Researcher: How does the starting design, a 90-residue minibinder, sit on its target, an HTH luxR-type domain-containing protein from Vibrio?

Target: MLTEPSMQTTLLKESLEHNLGIRLKVYPLNALIEQSIDVDDYLMIDMSAFEERYVEYYVNCKAVDFPHANEILINCNKDLHYGDLLGWTNLVGVFYLSDDISMLAQGIQRITEGEMWLSRKLAQEYIMYFRSMHRPKAHSVDANLTKREQEIIKLLGSGASNVEIAEKLFVSENTVKTHLHNVFKKIHAKNRLQALIWAREHMLLEDEPLQGMAP

Starting binder: SFVREMERLLRLVVSLAAAGNDEGAIPVLDYFTKQVARIESEEEAEAILRLLESARQNRHVSRRARRLISAIMRGVRDLAEMIREARAAQ

Predicted starting complex, target first:
């Protein structure tokens, strides 16, 4: 458990050990600077004590010393969104300041049995996230795009500006804007940001190694 | 608040980049891009542009991540202009 040592922390440790029949090691957050934390299969992080200054040290320790450790966040604020959690590479549980010891013990026991412990709100946000990523195949890479339109959306997906696209393809910026307007209609993008997301999803399958496949 | 949430995402991107984890930084930026739709004012757009510029100038951020940040910034500028034009039409 990574936390700020206190009387409340000691009582929490003892209560969890009693309820779960386990032993907990407690480390102060500044122990991340020394890179000498002994972590088994699970790591509990006290989010009420986890300050910005520890982020870099934690990322380094996680990558080098405990890359496979499952991460449990405790004392979280209720206003967390799933995006706040993406940096926790092995996240298996989220517990709030309002959760009592009985809830923590029950949730941790379920986590050790292979479950993920999330609030209904966070679980729903993950489901909505996955639904937004699974568009119908009727909008394939060939979404009736002309050869020129495919070239333009590919450059847009790589991060090119309209000026850069115009230069690369030897056309005017007005010509690029006209092609982009037609591309947006064909791929059902309401704006440049949606077109960027679309291009990155489809281009990664055809032109570059998929994310997570790099050596 | 929304701007604070977006700031934390970019701090995570920079931290992942500093650890050499470009594979983790890119999905966070893709998630960030989807959240940009929540911008409701020019003030929010400007705050987010300042955060993106700071992240783009960071020496640890990869060339690939930097290009994506620039593309997001162009999208946010377009959104800010749309918001300004909508208010002028009232």
């Amino acid at each position: 458990m990574l936390t700020e040592p206190s009387m409340q922390t000691t009582l929490l440790k003892e209560s969890l050990e009693h309820n779960l029949g386990i032993r907990l090691k407690v480390y102060p957050l500044n122990a991340l600077i020394e890179q000498s934390i002994d972590v088994d299969d699970y790591l509990m992080i006290d989010m009420s004590a986890f300050e910005e200054r520890y982020v870099e040290y934690y990322v380094n320790c996680k990558a080098v010393d405990f890359p496979h450790a499952n991460e449990i966040l405790i004392n979280c604020n209720k206003d967390l969104h799933y995006g706040d959690l993406l940096g926790w590479t092995n996240l298996v549980g989220v517990f709030y300041l309002s959760d009592d010891i009985s809830m923590l013990a029950q949730g941790i026991q379920r986590i050790t049995e292979g479950e993920m412990w999330l609030s209904r709100k966070l679980a729903q946000e993950y489901i909505m996230y996955f639904r937004s990523m699974h568009r119908p195949k009727a909008h394939s890479v060939d979404a009736n795009l002309t050869k020129r339109e495919q070239e333009i959306i590919k450059l847009l997906g790589s991060g090119a500006s309209n000026v850069e696209i115009a230069e690369k393809l030897f056309v005017s910026e007005n010509t690029v804007k006209t092609h982009l307007h037609n591309v947006f209609k064909k791929i059902h993008a309401k704006n440049r940001l949606q077109a960027l997301i679309w291009a990155r999803e489809h281009m990664l399958l055809e032109d570059e190694p998929l994310q997570g496949m790099a050596p | 608040s929304f701007v604070r949430e977006m700031e934390r995402l970019l701090r995570l991107v920079v931290s992942l980049a500093a650890a050499g984890n470009d594979e983790g930084a890119i999905p966070v930026l893709d998630y960030f891009t989807k959240q940009v739709a929540r911008i409701e004012s020019e003030e929010e757009a400007e705050a987010i542009l300042r955060l993106l510029e700071s992240a783009r100038q960071n020496r640890h951020v990869s060339r690939r991540a930097r290009r994506l940040i620039s593309a997001i910034m162009r999208g946010v500028r377009d959104l800010a202009e749309m918001i300004r034009e909508a208010r002028a039409a009232q």

Modeller: Every structure and binding effect here is computed, not measured. The binder uses helices 1, 2 and 4. Its Leu12, Val28 and Tyr31 gather around target Leu86, while its Thr33, Val36 and Ala71 meet a hydrophobic patch formed by target Leu193, Leu196 and Ile197. Binder Arg8, Arg11 and Asp30 form salt bridges with target Asp84, Glu52 and Arg200, respectively. Each variant is compared with the incumbent, the best design so far.

Researcher: What does Arg67His do in helix 4?

Modeller: It is predicted to leave binding about the same. Both side chains only graze the target near Gly159, so there seems little to lose locally. The pose shifts, trading contacts elsewhere, and the starting design stays the incumbent.

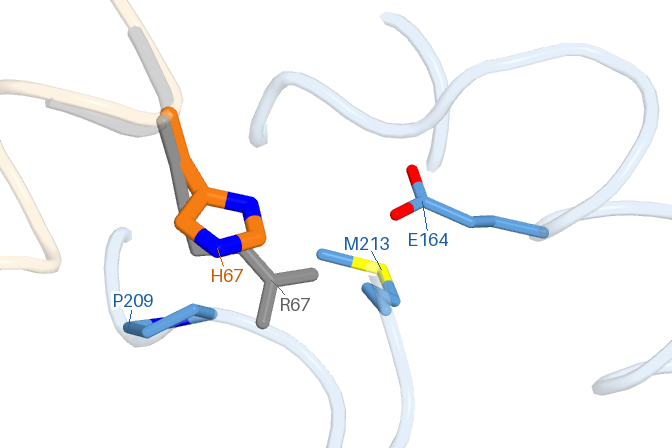
Arg67His near target Glu164, Pro209 and Met213, with the old binder overlaid on the new pose, the old side chain gray, the new orange and target residues blue. Only one of the repeated predictions is pictured each time, with dashes for its possible hydrogen bonds; the text goes by what most predictions agree on, which may be fewer bonds.

Researcher: And Lys34Ile, in helix 2?

Modeller: Predicted binding holds level. Lysine brushes target Tyr129, Ser132 and Ile197; isoleucine, in a shifted pose, brushes Ile197 and Glu201. The hydrophobic replacement finds no firm packing of its own.

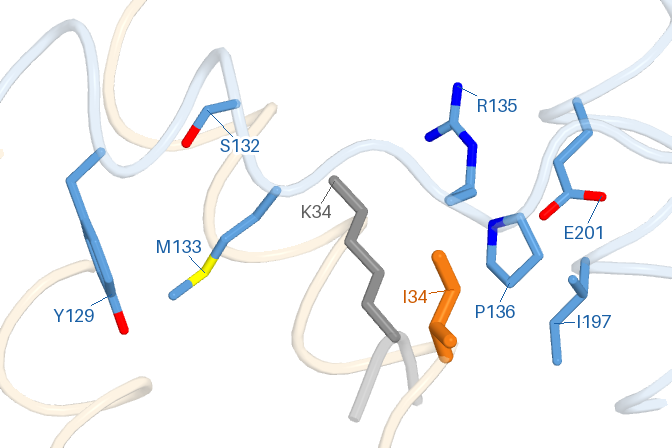
Lys34Ile with target Tyr129, Ser132, Ile197 and Glu201.

Researcher: What about Ala71Thr, in helix 4?

Modeller: It is predicted to impair binding severely. Alanine nestles against target Gly159 and Leu196, where a branched side chain may not fit. The variant has no reliable pose, so crowding remains an inference.

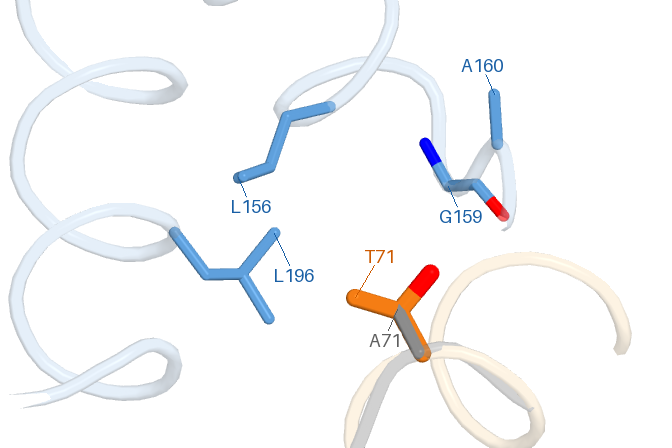
Ala71Thr overlaid on the earlier pose, with target Leu156, Gly159, Ala160 and Leu196.

Researcher: How does Val36Ala fare in helix 2?

Modeller: This change is predicted to improve binding greatly, and the variant becomes the incumbent. Valine presses against target Leu193, whereas alanine hardly reaches it. Binder Thr33 gains contact with target Leu196, and binder Asp78 gains a hydrogen bond to the backbone of target Arg192. Removing bulk may let the neighbors settle closer, and alanine also suits a helix better.

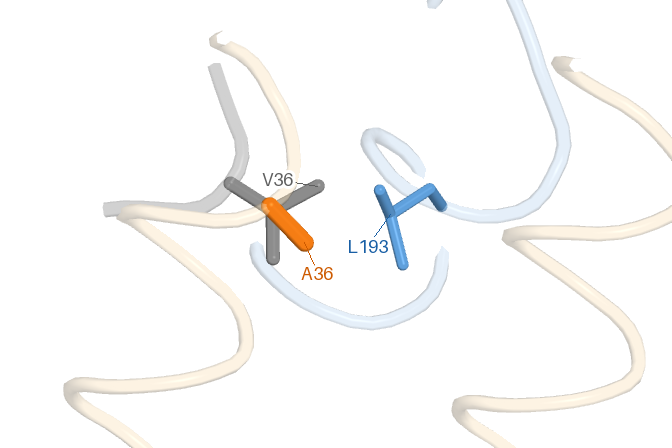
Val36Ala beside target Leu193.

Researcher: What happens with Ile26Lys, in the same helix?

Modeller: Little changes in predicted binding, so it is not kept. A faint contact with target Arg200 gives way to a salt bridge with target Asp207. That gain may be offset as binder Val28 leaves target Leu86 and binder Asp78 loses its hydrogen bond.

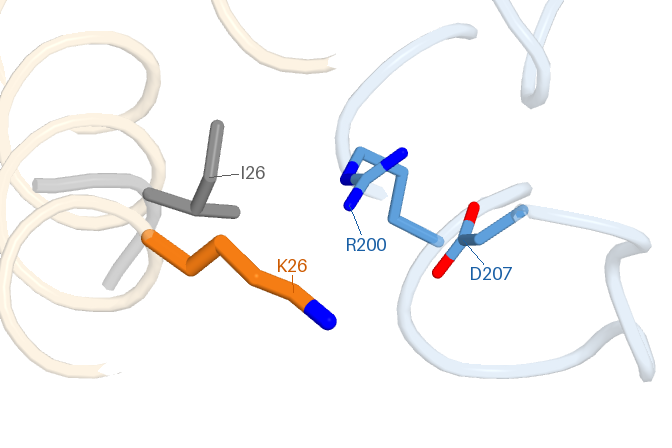
Ile26Lys with target Arg200 and Asp207.

Researcher: And Ser70Gly, in helix 4?

Modeller: The prediction is neutral. Neither residue makes a lasting contact with the target, and the incumbent stands.

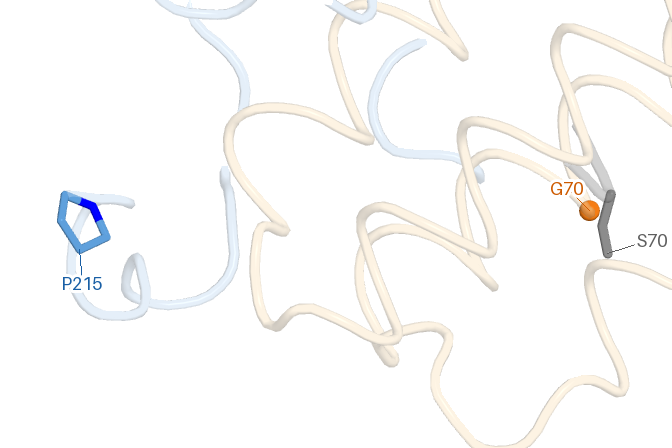
Ser70Gly with target Pro215.

Researcher: What does Asp30Leu do in helix 2?

Modeller: It is predicted to impair binding. Leucine still lies against target Met133 and Arg200 but cannot replace aspartate's salt bridge to that arginine. Contacts also rearrange elsewhere, with binder Leu68 leaving the same arginine. Charge pairing appears to matter here beyond packing alone.

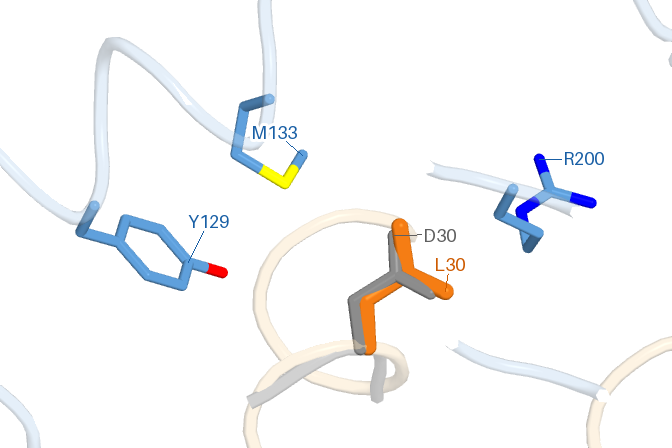
Asp30Leu with target Tyr129, Met133 and Arg200.

Researcher: How about Ile72Phe, in helix 4?

Modeller: Phenylalanine is predicted to impair binding. Isoleucine lightly touches target Leu193 and Leu196, while the ring skims only Leu196. Binder Ala71 loses its packing on that leucine, and binder Asp78 loses its hydrogen bond, suggesting that the added bulk disturbs the seating of the helix.

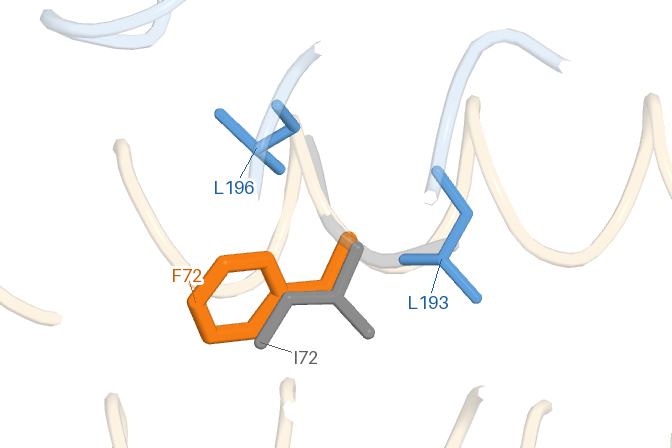
Ile72Phe with target Leu193 and Leu196.

Researcher: And Met82Val, further along that helix?

Modeller: Binding is expected to stay much the same. Methionine rests on target Asn191, and the shorter valine has no steady partner, so this contact looks dispensable.

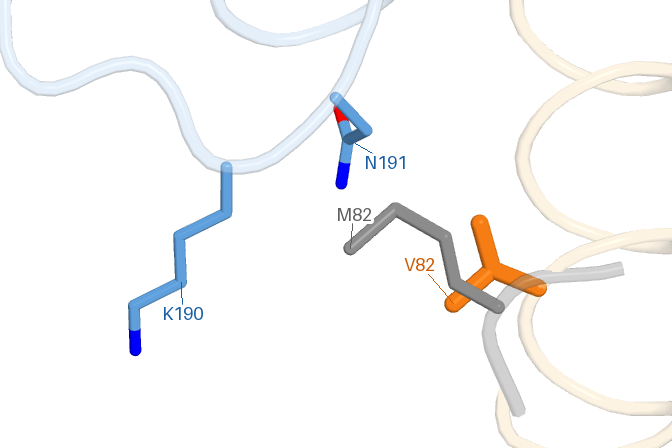
Met82Val with target Lys190 and Asn191.

Researcher: What comes of Asp78Asn, a turn earlier?

Modeller: No clear change in binding is predicted. Asparagine keeps both the packing on target Arg192 and the hydrogen bond to its backbone, which needs no negative charge. The pose does shift, taking binder Leu12 and Val28 off target Leu86 while helix 1 finds other contacts.

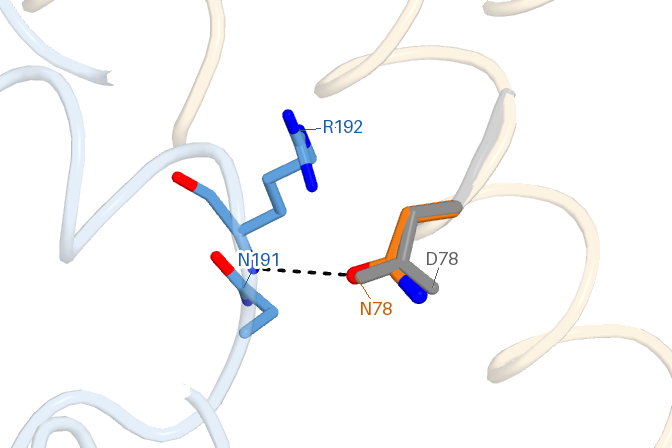
Asp78Asn with target Asn191 and Arg192, the old binder overlaid on the new pose.

Researcher: What about Ala71Ser?

Modeller: It is predicted to impair binding, though less sharply than threonine. Serine retains alanine's contacts with target Gly159 and Leu196, but binder Asp78 loses its hydrogen bond. Both replacements add a hydroxyl, which may be poorly accommodated in this snug, largely nonpolar spot.

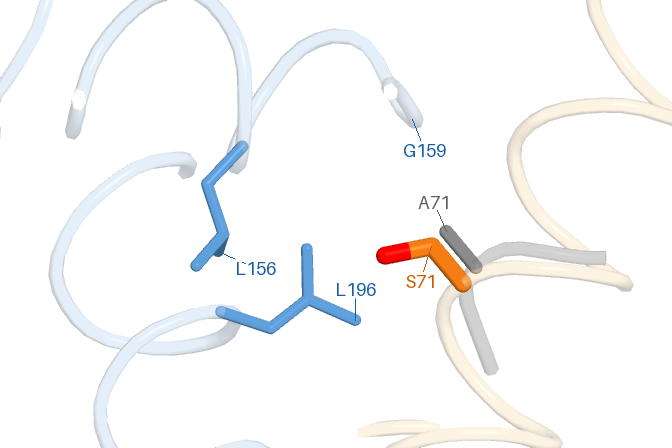
Ala71Ser with target Leu156, Gly159 and Leu196.

Researcher: And Thr33Ile, in helix 2?

Modeller: Predicted binding is essentially unchanged. Both branched side chains sit against target Leu196 and Ile197, so shape may count for more than polarity. Binder Lys34 loses contact with target Glu201, and threonine stays.

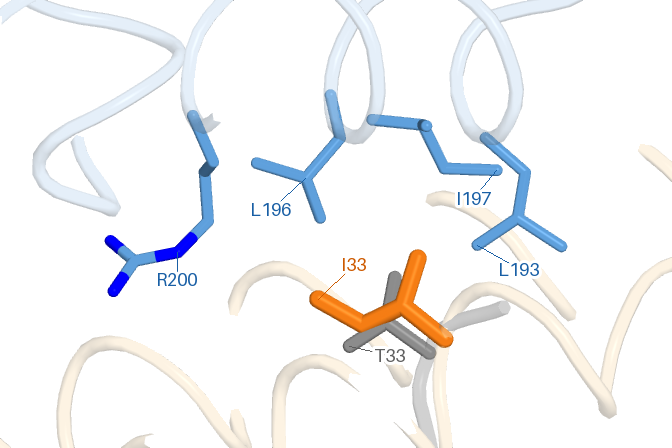
Thr33Ile with target Leu193, Leu196, Ile197 and Arg200.

Researcher: How does Ala36Tyr compare?

Modeller: It is predicted to impair binding greatly. Where alanine just reaches target Leu193, tyrosine contacts Leu193, Gln194 and Ile197 and hydrogen-bonds to Gln194. But the binder shifts, and its Leu12 and Val28 lose target Leu86. With alanine also outranking valine, the likely lesson is that bulk here buys local contact at the expense of overall fit.

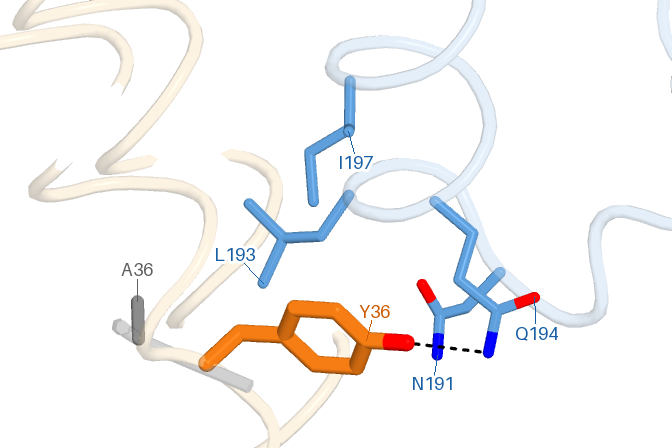
Ala36Tyr with target Leu193, Gln194 and Ile197, the old binder overlaid on the new pose.

Researcher: What does Asp78Glu do?

Modeller: It is predicted to make little difference. The longer side chain still leans on target Arg192 but gives up the backbone hydrogen bond. That bond alone is therefore unlikely to explain the outcomes of other variants that gain or lose it.

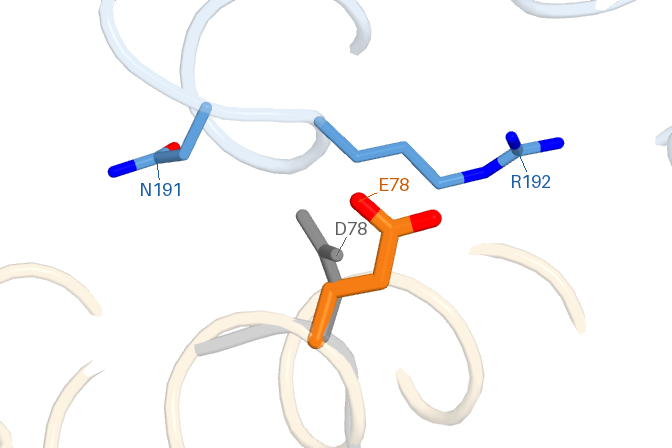
Asp78Glu with target Asn191 and Arg192.

Researcher: And Leu16Tyr, in helix 1?

Modeller: Tyrosine is predicted to improve binding, and joins Val36Ala in the incumbent. Like leucine, it lies against target Val59. The gains appear elsewhere: binder Arg8 pairs with target Asp84, and binder Ala18 and Ala19 meet target Glu56 and Asn60, respectively. The larger ring may seat helix 1 more favorably.

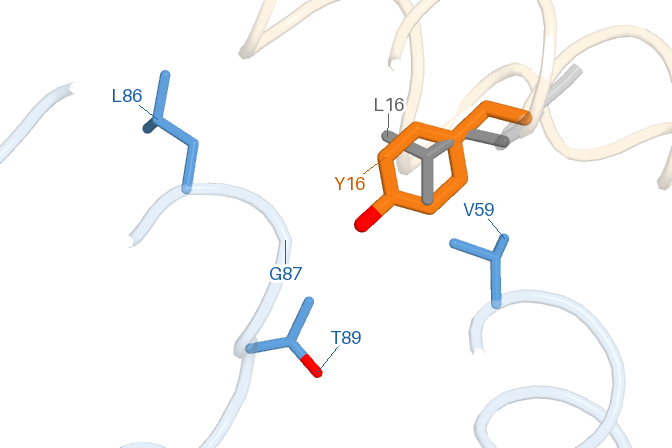
Leu16Tyr with target Val59, Leu86, Gly87 and Thr89.

Researcher: What about Ala37Gly, in helix 2?

Modeller: Modelled binding is about equal, so alanine remains. Either residue only grazes target Leu193. Binder Ser15 gains contact with target Val59, while binder Ala18 and Ala19 lose target Glu56 and Asn60.

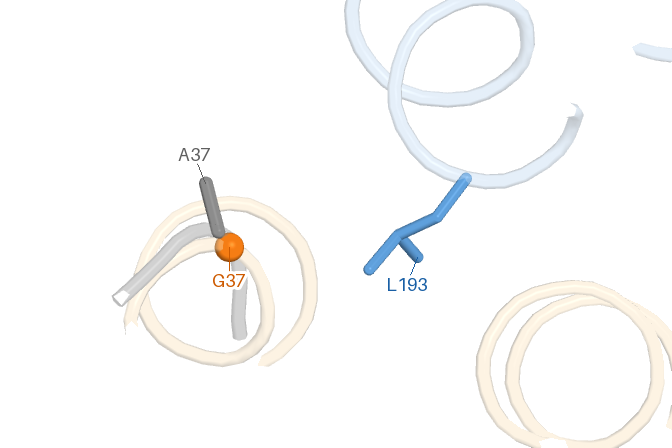
Ala37Gly beside target Leu193.

Researcher: How does Pro27Gly fare in that helix?

Modeller: It is predicted to improve binding and is carried forward. Both residues scarcely touch target Tyr129, so local contacts do not explain the gain. Elsewhere, binder Tyr16 gains a hydrogen bond to the backbone of target Leu86, and binder Arg8 and Ser15 meet target Glu52 and Val59, although contacts with target Glu56 and Asn60 are lost. Removing proline's rigid ring may let the helices adjust.

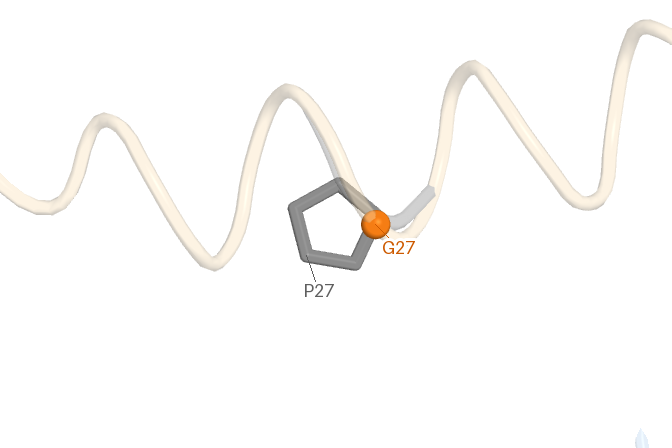
Pro27Gly, with no target residue near enough to be drawn.

Researcher: Which design ranks highest overall?

Modeller: The Leu16Tyr/Pro27Gly/Val36Ala variant. Together these changes are predicted to improve binding greatly over the start, and the interface is modelled with confidence.

Final binder: SFVREMERLLRLVVSYAAAGNDEGAIGVLDYFTKQAARIESEEEAEAILRLLESARQNRHVSRRARRLISAIMRGVRDLAEMIREARAAQ

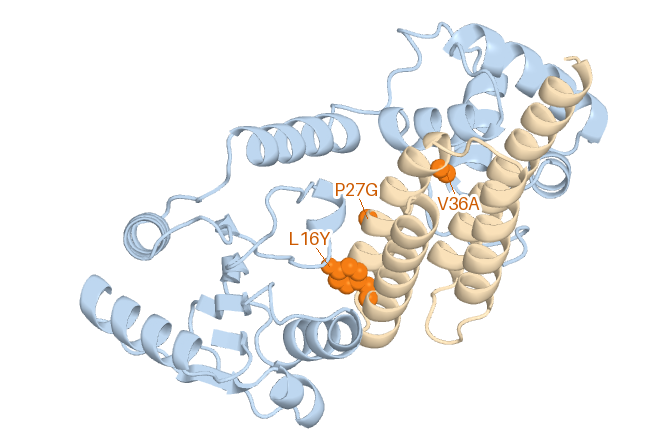
The final complex, with the target pale blue, the binder pale orange and the Leu16Tyr/Pro27Gly/Val36Ala changes as orange spheres.

Researcher: So what does this target want from a binder?

Modeller: The predictions favor covering two hydrophobic patches. Binder Leu12, Val28 and Tyr31 surround target Leu86, though no variant tests them directly, and tyrosine at binder position 16 adds packing and a backbone hydrogen bond alongside. Against target Leu193, Leu196 and Ile197, they favor small alanines at binder positions 36 and 71, with threonine or isoleucine at 33. They also favor binder Asp30 opposite target Arg200, and glycine over proline at binder position 27. Further salt bridges in the final model link binder Arg11, Lys34 and Arg64 to target Glu52, Glu201 and Asp207.

Binder positions 26, 34, 37, 67, 70, 78 and 82 tolerate the replacements tried, without predicted gain. The predictions argue against extra bulk at 36, a hydroxyl-bearing side chain at 71, phenylalanine at 72, and trading the charge at 30 for hydrophobic contact.